# Minibinder replacements against Listeria ParB

The target was the probable chromosome-partitioning protein ParB from Listeria, possibly a single domain of it.

Target sequence: MTLPDEVQDMLRDGSLSVGHSRALLGLKVKKNILPLAKKTVNEGLTVRQLEKIVTDTNEFVSRETIKPKKVPAYIRESEDQLRSKFGTAVNIKRKDKKGKIEIEFLSDEDLNRILDILDIDLD

Starting binder: SDGILAKFDFKFGILYVKDSEGNFAMLPIEDKEAAELFSKYLKGEGYINELPLKVTKLILKFLKEQLKKNPDDKDILKIIKKIEKYLEEEEKNQ

Structure prediction before any mutation:
């Protein structure tokens, strides 16, 4: 695999070293060679720093991702268990790693039953 | 709606994004405010659906900027479409 022409120009004008070029050729996804070469020149990255970036990039590319879950499995399982426990509609709403547990009640009796299940004793 | 994973390397200022189909983007981030926000929420890594929508919208912005520089990047285009679909669905549910 050859380096992009623009990267070869950086090597010819001394902006990149041979060591940098060898590190860049290690990228699994070749489209990233040019942007990473530009970053290296602009920020004066050492060969060791560039090698670290290449290794981390390749590791992330190779990592398997789980099939999409709009709601993590433990959230869905939690909702199911809560619905079973309270006998009512229960939803877990999550944003910014914060959230709400919404428990629906349709009457004062329903609310009191839910509070009893939670072992809440109101004076 | 696909599992879209994001990671931010705060030491080198690099945002990584990939989906479950192997589409991948590496985005150098020079914007200090964006880097601080990504560092806060992506210092480890996280799936798009676990992030504040503000962060997801910022990721989309940088993906679109990179696509302008490299219009033939099919991976970035596919990731953009998936994130746009996700955000559209989230706005319906507000």
């Amino acid at each position: 695999m050859t380096l992009p022409d623009e990267v070869q120009d950086m090597l010819r004008d001394g902006s990149l070293s041979v060591g940098h070029s060898r590190a860049l050729l290690g990228l699994k996804v070749k489209k990233n060679i040019l942007p990473l070469a530009k970053k290296t020149v602009n920020e004066g990255l050492t060969v060791r720093q560039l090698e670290k970036i290449v290794t981390d990039t390749n590791e992330f590319v190779s990592r398997e991702t789980i099939k999409p879950k709009k709601v993590p499995a433990y959230i869905r399982e939690s909702e199911d268990q809560l619905r079973s426990k309270f006998g009512t509609a229960v939803n877990i709403k999550r944003k910014d790693k914060k959230g709400k547990i919404e428990i629906e009640f349709l009457s004062d009796e329903d609310l009191n039953r839910i509070l009893d299940i939670l072992d809440i004793d109101l004076d | 709606s696909d599992g879209i994973l994001a990671k931010f390397d705060f030491k080198f200022g690099i945002l990584y994004v990939k989906d479950s189909e192997g589409n991948f983007a590496m985005l150098p981030i020079e914007d200090k405010e964006a880097a601080e926000l990504f560092s806060k929420y992506l210092k480890g890594e996280g799936y798009i659906n676990e992030l504040p929508l503000k962060v997801t919208k910022l990721i989309l912005k940088f993906l679109k900027e990179q696509l302008k520089k490299n219009p033939d990047d099919k991976d970035i285009l596919k990731i953009i479409k998936k994130i746009e679909k996700y955000l559209e669905e989230e706005e319906k549910n507000q």

All structures were modeled, so every binding effect below is a prediction rather than a measurement.

## Round 1: aspartate 2 to tyrosine

According to the model, changing binder aspartate 2 to tyrosine left binding essentially unaffected. Asp2, in a loop, only grazed target Pro68. The tyrosine packed against it, but the starting design remained the baseline.

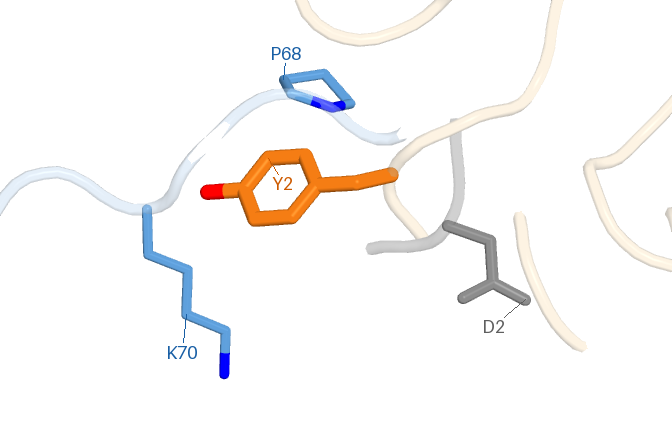
Aspartate 2 to tyrosine near target Pro68 and Lys70, with the old side chain gray, the new one orange and target residues blue. These views use one predicted model apiece and draw its polar contacts as dashes; the description keeps to bonds found in a majority of the models.

## Round 2: phenylalanine 12 to tyrosine

Modeling suggested that phenylalanine 12 to tyrosine hardly affected recognition of the target. Both loop residues made a backbone hydrogen bond to target Lys39 and lay against Gln49 and Ile53. Tyrosine lost the contact with target Lys52, and its hydroxyl found no partner. Phenylalanine stayed.

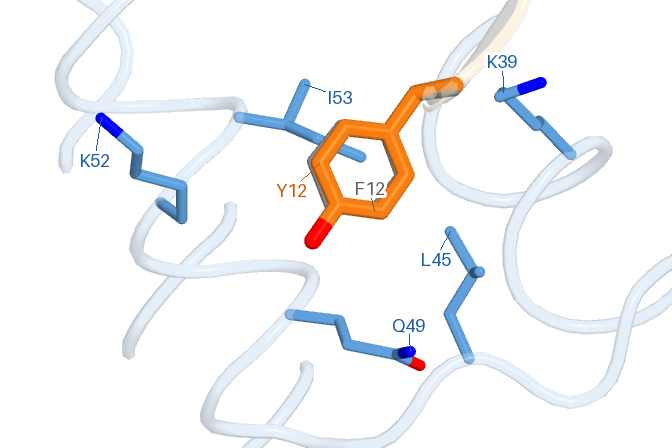
Phenylalanine 12 to tyrosine among target Lys39, Leu45, Gln49, Lys52 and Ile53.

## Round 3: proline 28 to aspartate

With proline 28 to aspartate, the predicted interface was better than the baseline's. Pro28, on the third strand, had no consistent target contact. Aspartate packed against target Lys39 and formed a salt bridge, which apparently outweighed the nearby negative charge of target Glu43. This became the baseline.

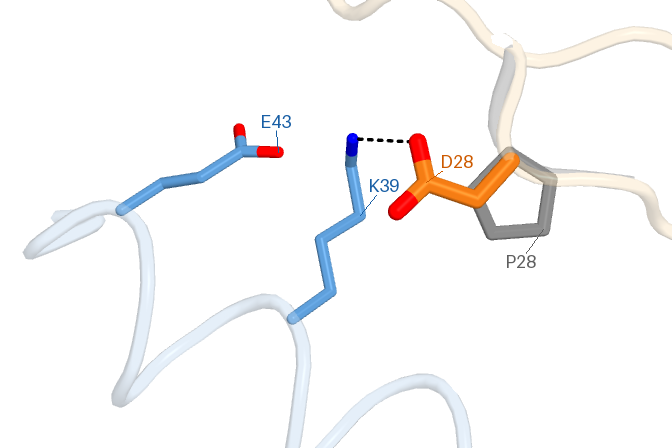
Proline 28 to aspartate beside target Lys39 and Glu43, with the old binder overlaid on the new pose.

## Round 4: alanine 6 to asparagine, tyrosine 16 to arginine, lysine 18 to histidine

Alanine 6 to asparagine, tyrosine 16 to arginine and lysine 18 to histidine left a much weaker predicted binder, which was discarded. Ala6 had only brushed target Phe60, but both second-strand residues had packed on it. Tyr16 had also hydrogen-bonded to target Thr57, and Lys18 to the backbone of target Val61 and Arg63. Disturbing these anchors was a plausible cause, though the variant could not be placed reliably.

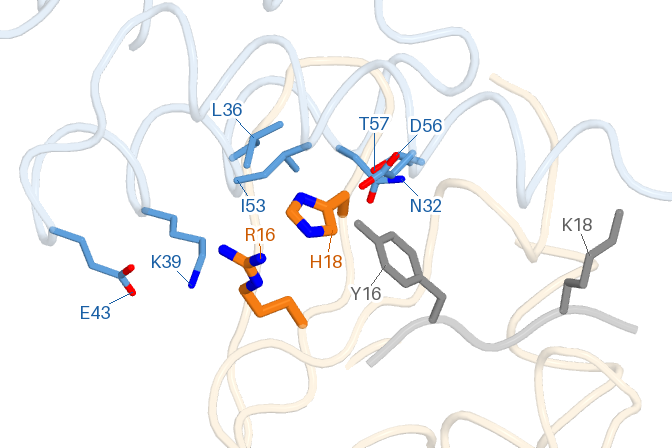
Tyrosine 16 to arginine and lysine 18 to histidine, overlaid on the earlier pose with target residues including Ile53, Asp56 and Thr57.

## Round 5: tyrosine 16 to tryptophan, serine 20 to alanine, phenylalanine 24 to proline

Tyrosine 16 to tryptophan, serine 20 to alanine and phenylalanine 24 to proline were together strongly unfavorable for predicted binding. Trp16 packed on target Asn32, Thr57 and Phe60 but lacked tyrosine's hydrogen bond. Ala20 lost a backbone bond to target Thr65. Pro24 lost contact with target Thr57, and its backbone bond moved from target Lys31 to Asn32. Proline has no amide hydrogen and suits strands poorly, making it a suspect, though not an isolated one. None was kept.

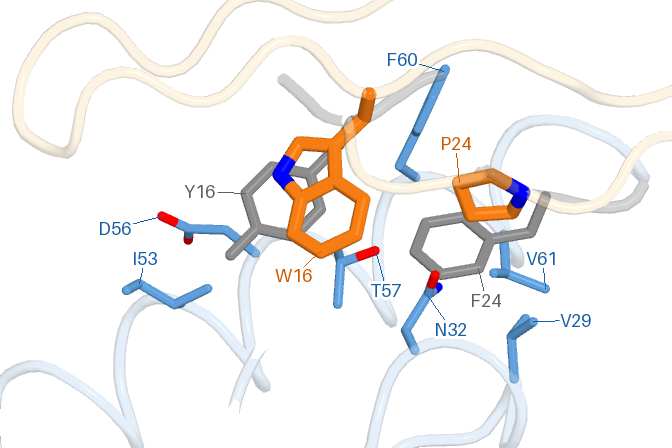
Tyrosine 16 to tryptophan and phenylalanine 24 to proline near target Val29, Asn32, Thr57, Phe60 and Val61.

## Round 6: alanine 6 to tryptophan, serine 20 to tyrosine, glutamate 50 to glutamine

The variant with alanine 6 to tryptophan, serine 20 to tyrosine and glutamate 50 to glutamine brought no predicted gain or loss. Positions 6 and 50 stayed at the fringe of the interface. Tyr20 kept the backbone bond to target Thr65, which needs no particular side chain. The baseline stood.

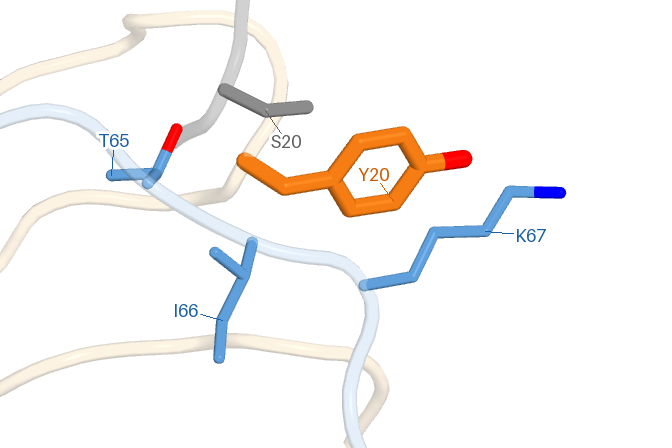
Serine 20 to tyrosine beside target Thr65, Ile66 and Lys67.

## Round 7: serine 1 to tryptophan, leucine 5 to glutamate, tyrosine 86 to glutamine

In the model, serine 1 to tryptophan, leucine 5 to glutamate and tyrosine 86 to glutamine decreased binding. Trp1 gained packing on target Lys67, Pro68 and Lys70, while position 86 lost only a glancing contact. On the first strand, Leu5 had covered target Phe60 and Thr65. Glu5 kept only Phe60, and binder Lys18 also left Thr65. A charge may have suited this nonpolar contact poorly. The set was dropped.

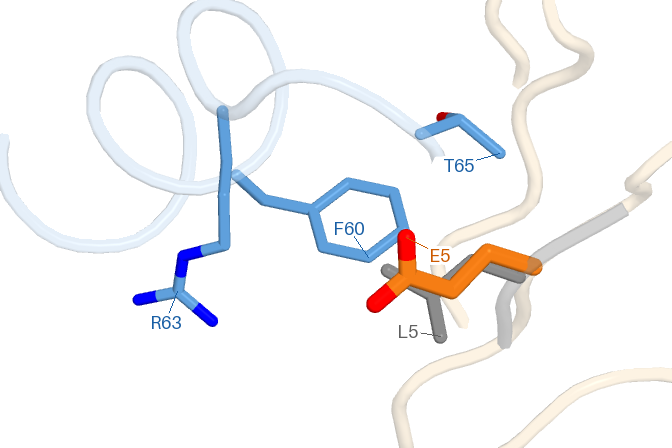
Leucine 5 to glutamate near target Phe60, Arg63 and Thr65.

## Round 8: leucine 53 to phenylalanine, aspartate 75 to glutamate, glutamate 90 to isoleucine

Leucine 53 to phenylalanine, aspartate 75 to glutamate and glutamate 90 to isoleucine had no clear effect on modeled recognition. Among these helical positions, 53 and 90 had little or no target contact, and Glu75 preserved aspartate's salt bridge with target Lys31. The baseline was unchanged.

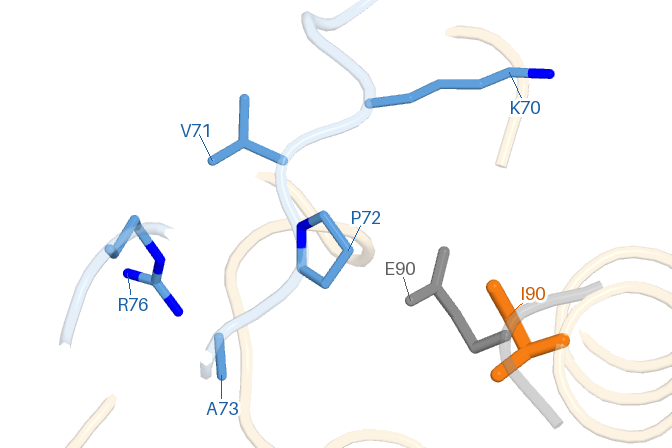
Glutamate 90 to isoleucine near target Lys70, Pro72, Ala73 and Arg76.

## Round 9: alanine 6 to lysine

With alanine 6 to lysine, the predicted interface was far worse than the baseline's. Lysine reached target Ile66, but the binder shifted, and its Leu5 and Lys7 came off target Phe60. Since tryptophan had been tolerated here, charge seemed a likelier cause than bulk. Alanine stayed.

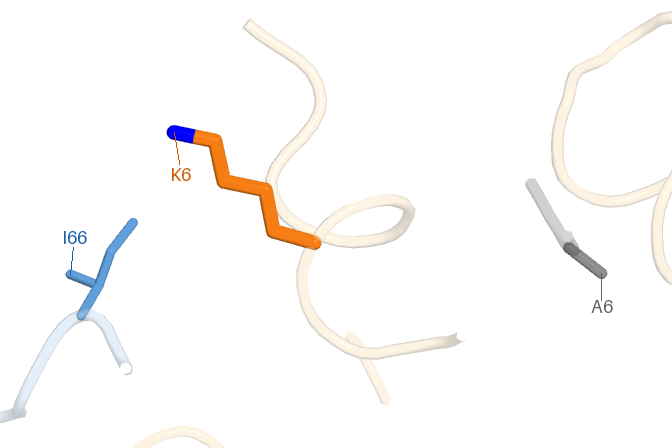
Alanine 6 to lysine beside target Ile66, with the old binder overlaid on the new pose.

## Round 10: aspartate 28 to glutamate

Aspartate 28 to glutamate left an about equally good binder in the prediction. The longer acid kept the packing and salt bridge with target Lys39 and remained close to target Glu43, so length appeared to matter little. Aspartate was retained.

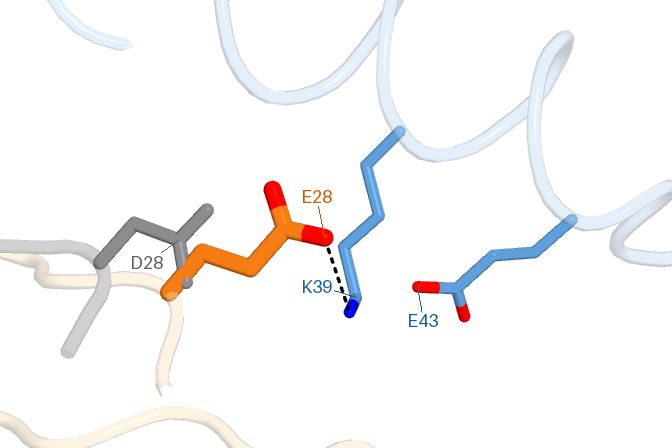
Aspartate 28 to glutamate beside target Lys39 and Glu43.

## Round 11: lysine 7 to arginine

Lysine 7 to arginine was neutral for computed binding. Both packed on target Phe60 near the like charge of target Arg63. Arginine added a salt bridge with target Glu59 to no evident benefit, and was not adopted.

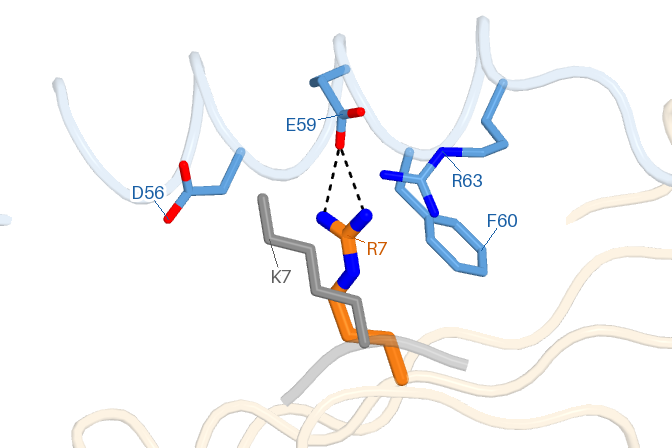
Lysine 7 to arginine among target Asp56, Glu59, Phe60 and Arg63.

## Round 12: phenylalanine 24 to isoleucine, tyrosine 86 to methionine, glutamate 90 to asparagine

The variant with phenylalanine 24 to isoleucine, tyrosine 86 to methionine and glutamate 90 to asparagine was predicted to bind worse and was dropped. Ile24 kept the backbone bond to target Lys31 and the packing on Val29, Phe60 and Val61 but, like proline, missed Thr57. The other positions lost only marginal contacts, suggesting that the aromatic ring's reach mattered.

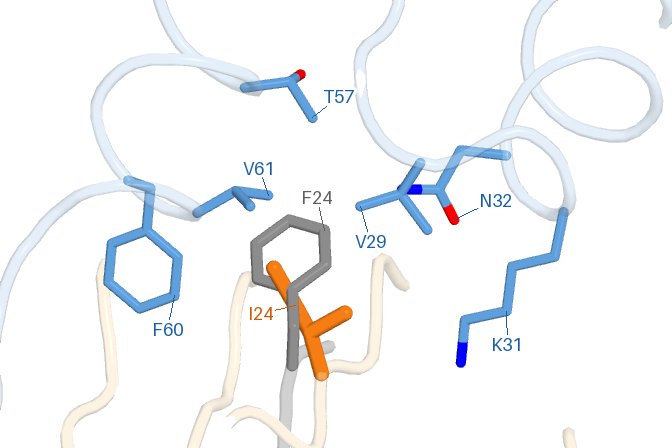
Phenylalanine 24 to isoleucine among target Val29, Lys31, Thr57, Phe60 and Val61.

## Round 13: tyrosine 16 to tryptophan, aspartate 28 to phenylalanine, isoleucine 76 to threonine

According to the model, tyrosine 16 to tryptophan, aspartate 28 to phenylalanine and isoleucine 76 to threonine increased binding. Trp16 kept tyrosine's packing on target Thr57 and Phe60, added Asp56, and this time hydrogen-bonded to Thr57. Phe28 traded the salt bridge for packing across target Pro35, Leu36 and Lys39. Thr76 only skimmed target Lys31. Broader aromatic coverage probably helped, though no replacement could be credited alone. All three entered the baseline.

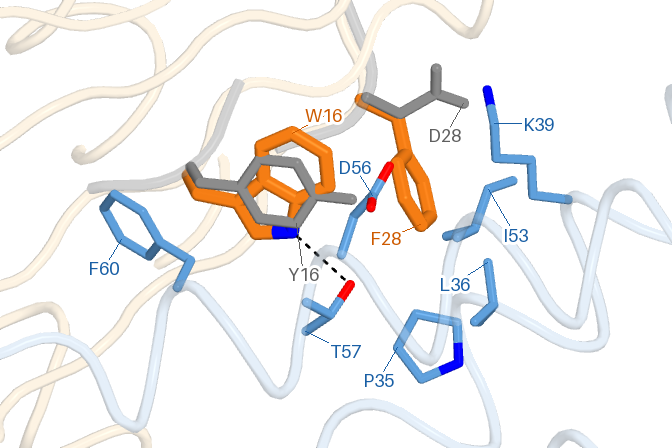
Tyrosine 16 to tryptophan and aspartate 28 to phenylalanine against target Pro35, Leu36, Lys39, Asp56, Thr57 and Phe60.

## Round 14: isoleucine 14 to tryptophan, tyrosine 47 to phenylalanine, glutamine 94 to isoleucine

Modeling suggested that isoleucine 14 to tryptophan, tyrosine 47 to phenylalanine and glutamine 94 to isoleucine greatly hindered recognition. Position 47 still packed on target Pro68, and position 94 was peripheral. On the second strand, Trp14 added target Leu36 to isoleucine's contacts with Lys39 and Ile53 but may have crowded its neighbors. Binder Phe28 lost target Pro35 and Leu36, and binder Phe12 lost its backbone bond. The baseline stood.

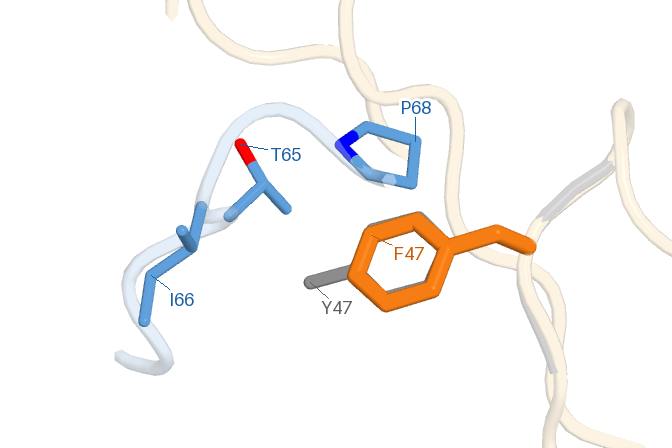
Tyrosine 47 to phenylalanine near target Thr65, Ile66 and Pro68, with the old binder overlaid on the new pose.

## Round 15: lysine 11 to leucine, isoleucine 14 to glutamine, tyrosine 41 to phenylalanine

With lysine 11 to leucine, isoleucine 14 to glutamine and tyrosine 41 to phenylalanine, the predicted interface fell far below the baseline's. Positions 11 and 41 had little or no target contact. Polar Gln14 scarcely reached target Lys39 and Ile53, so lost hydrophobic packing was the likeliest explanation. None was carried forward.

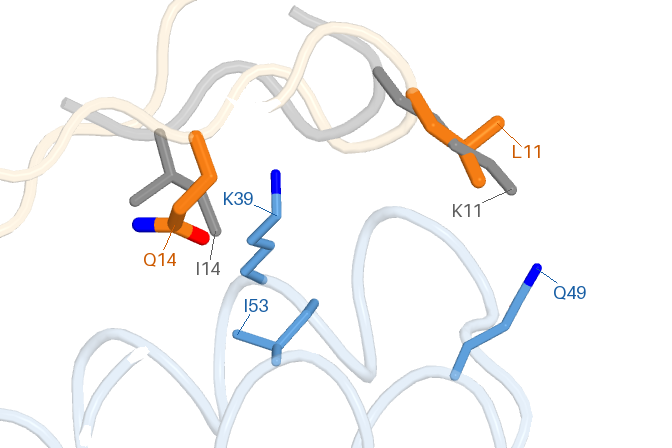
Lysine 11 to leucine and isoleucine 14 to glutamine near target Lys39, Gln49 and Ile53.

## Round 16: aspartate 9 to glutamate

Aspartate 9 to glutamate left a weaker predicted binder. Asp9, on the first strand, had sat near the like charge of target Asp56. Glutamate packed on target Phe60 and paired with Arg63, but the pose moved. Binder Leu5 left Phe60, and binder Phe12 slid from target Leu45 and Gln49 to Lys52 and Asp56. These losses apparently outweighed the gains, and aspartate stayed.

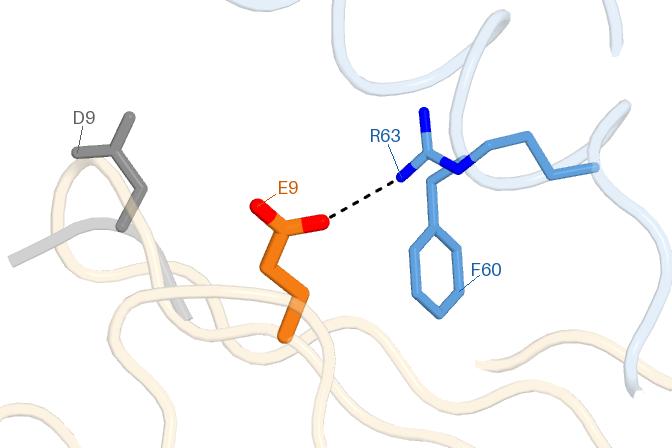
Aspartate 9 to glutamate near target Phe60 and Arg63, with the old binder overlaid on the new pose.

## Round 17: valine 17 to aspartate, serine 20 to histidine, glutamate 90 to aspartate

Valine 17 to aspartate, serine 20 to histidine and glutamate 90 to aspartate were highly unfavorable for predicted binding and were discarded. The variant had no dependable pose, so its contacts could not explain why. Val17 and Ser20 had only grazed the target, while Glu90 had paired with target Lys70. Aspartate at 17 may have destabilized the strand bearing binder Trp16 and Lys18.

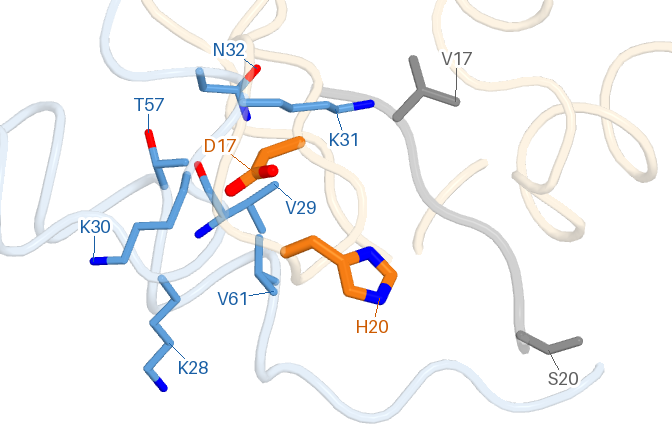
Valine 17 to aspartate and serine 20 to histidine, overlaid on the earlier pose with target residues including Val29, Lys31, Thr57 and Val61.

## Final design

The best design came from round 13 and carried Trp16, Phe28 and Thr76. It was predicted to bind far better than the start, with a confidently modeled interface.

Final binder: SDGILAKFDFKFGILWVKDSEGNFAMLFIEDKEAAELFSKYLKGEGYINELPLKVTKLILKFLKEQLKKNPDDKDTLKIIKKIEKYLEEEEKNQ

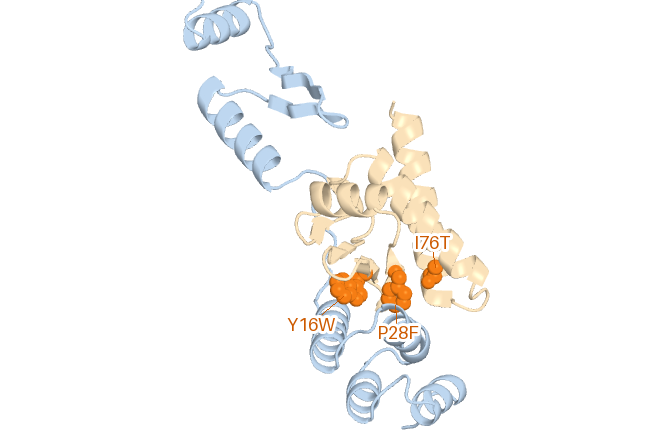
The final complex, with the target pale blue, the binder pale orange and side chains differing from the start as orange spheres.

## What the target wants

The predictions favored binder strands that laid nonpolar side chains along the target's helices. Target Phe60 was the hub, covered by binder Leu5, Lys7, Trp16, Lys18 and Phe24. Position 16 suited an aromatic able to hydrogen-bond to target Thr57, position 24 a ring that also reached Thr57, and position 18 a lysine bonding to the target backbone.

Around target Lys39 and Ile53, the models favored an aromatic at binder position 12 and a compact hydrophobe at 14. Position 28 took an acid that paired with Lys39 or, in the best design, a phenylalanine that packed across it.

The predictions argued against lysine at 6 and glutamate at 9, both of which shifted the pose. Less certainly, because they came in combinations, they disfavored acids at 5 and 17, arginine at 16, histidine at 18, bulky or polar residues at 14, and proline or isoleucine at 24. Extra contacts at the edges brought no predicted gain.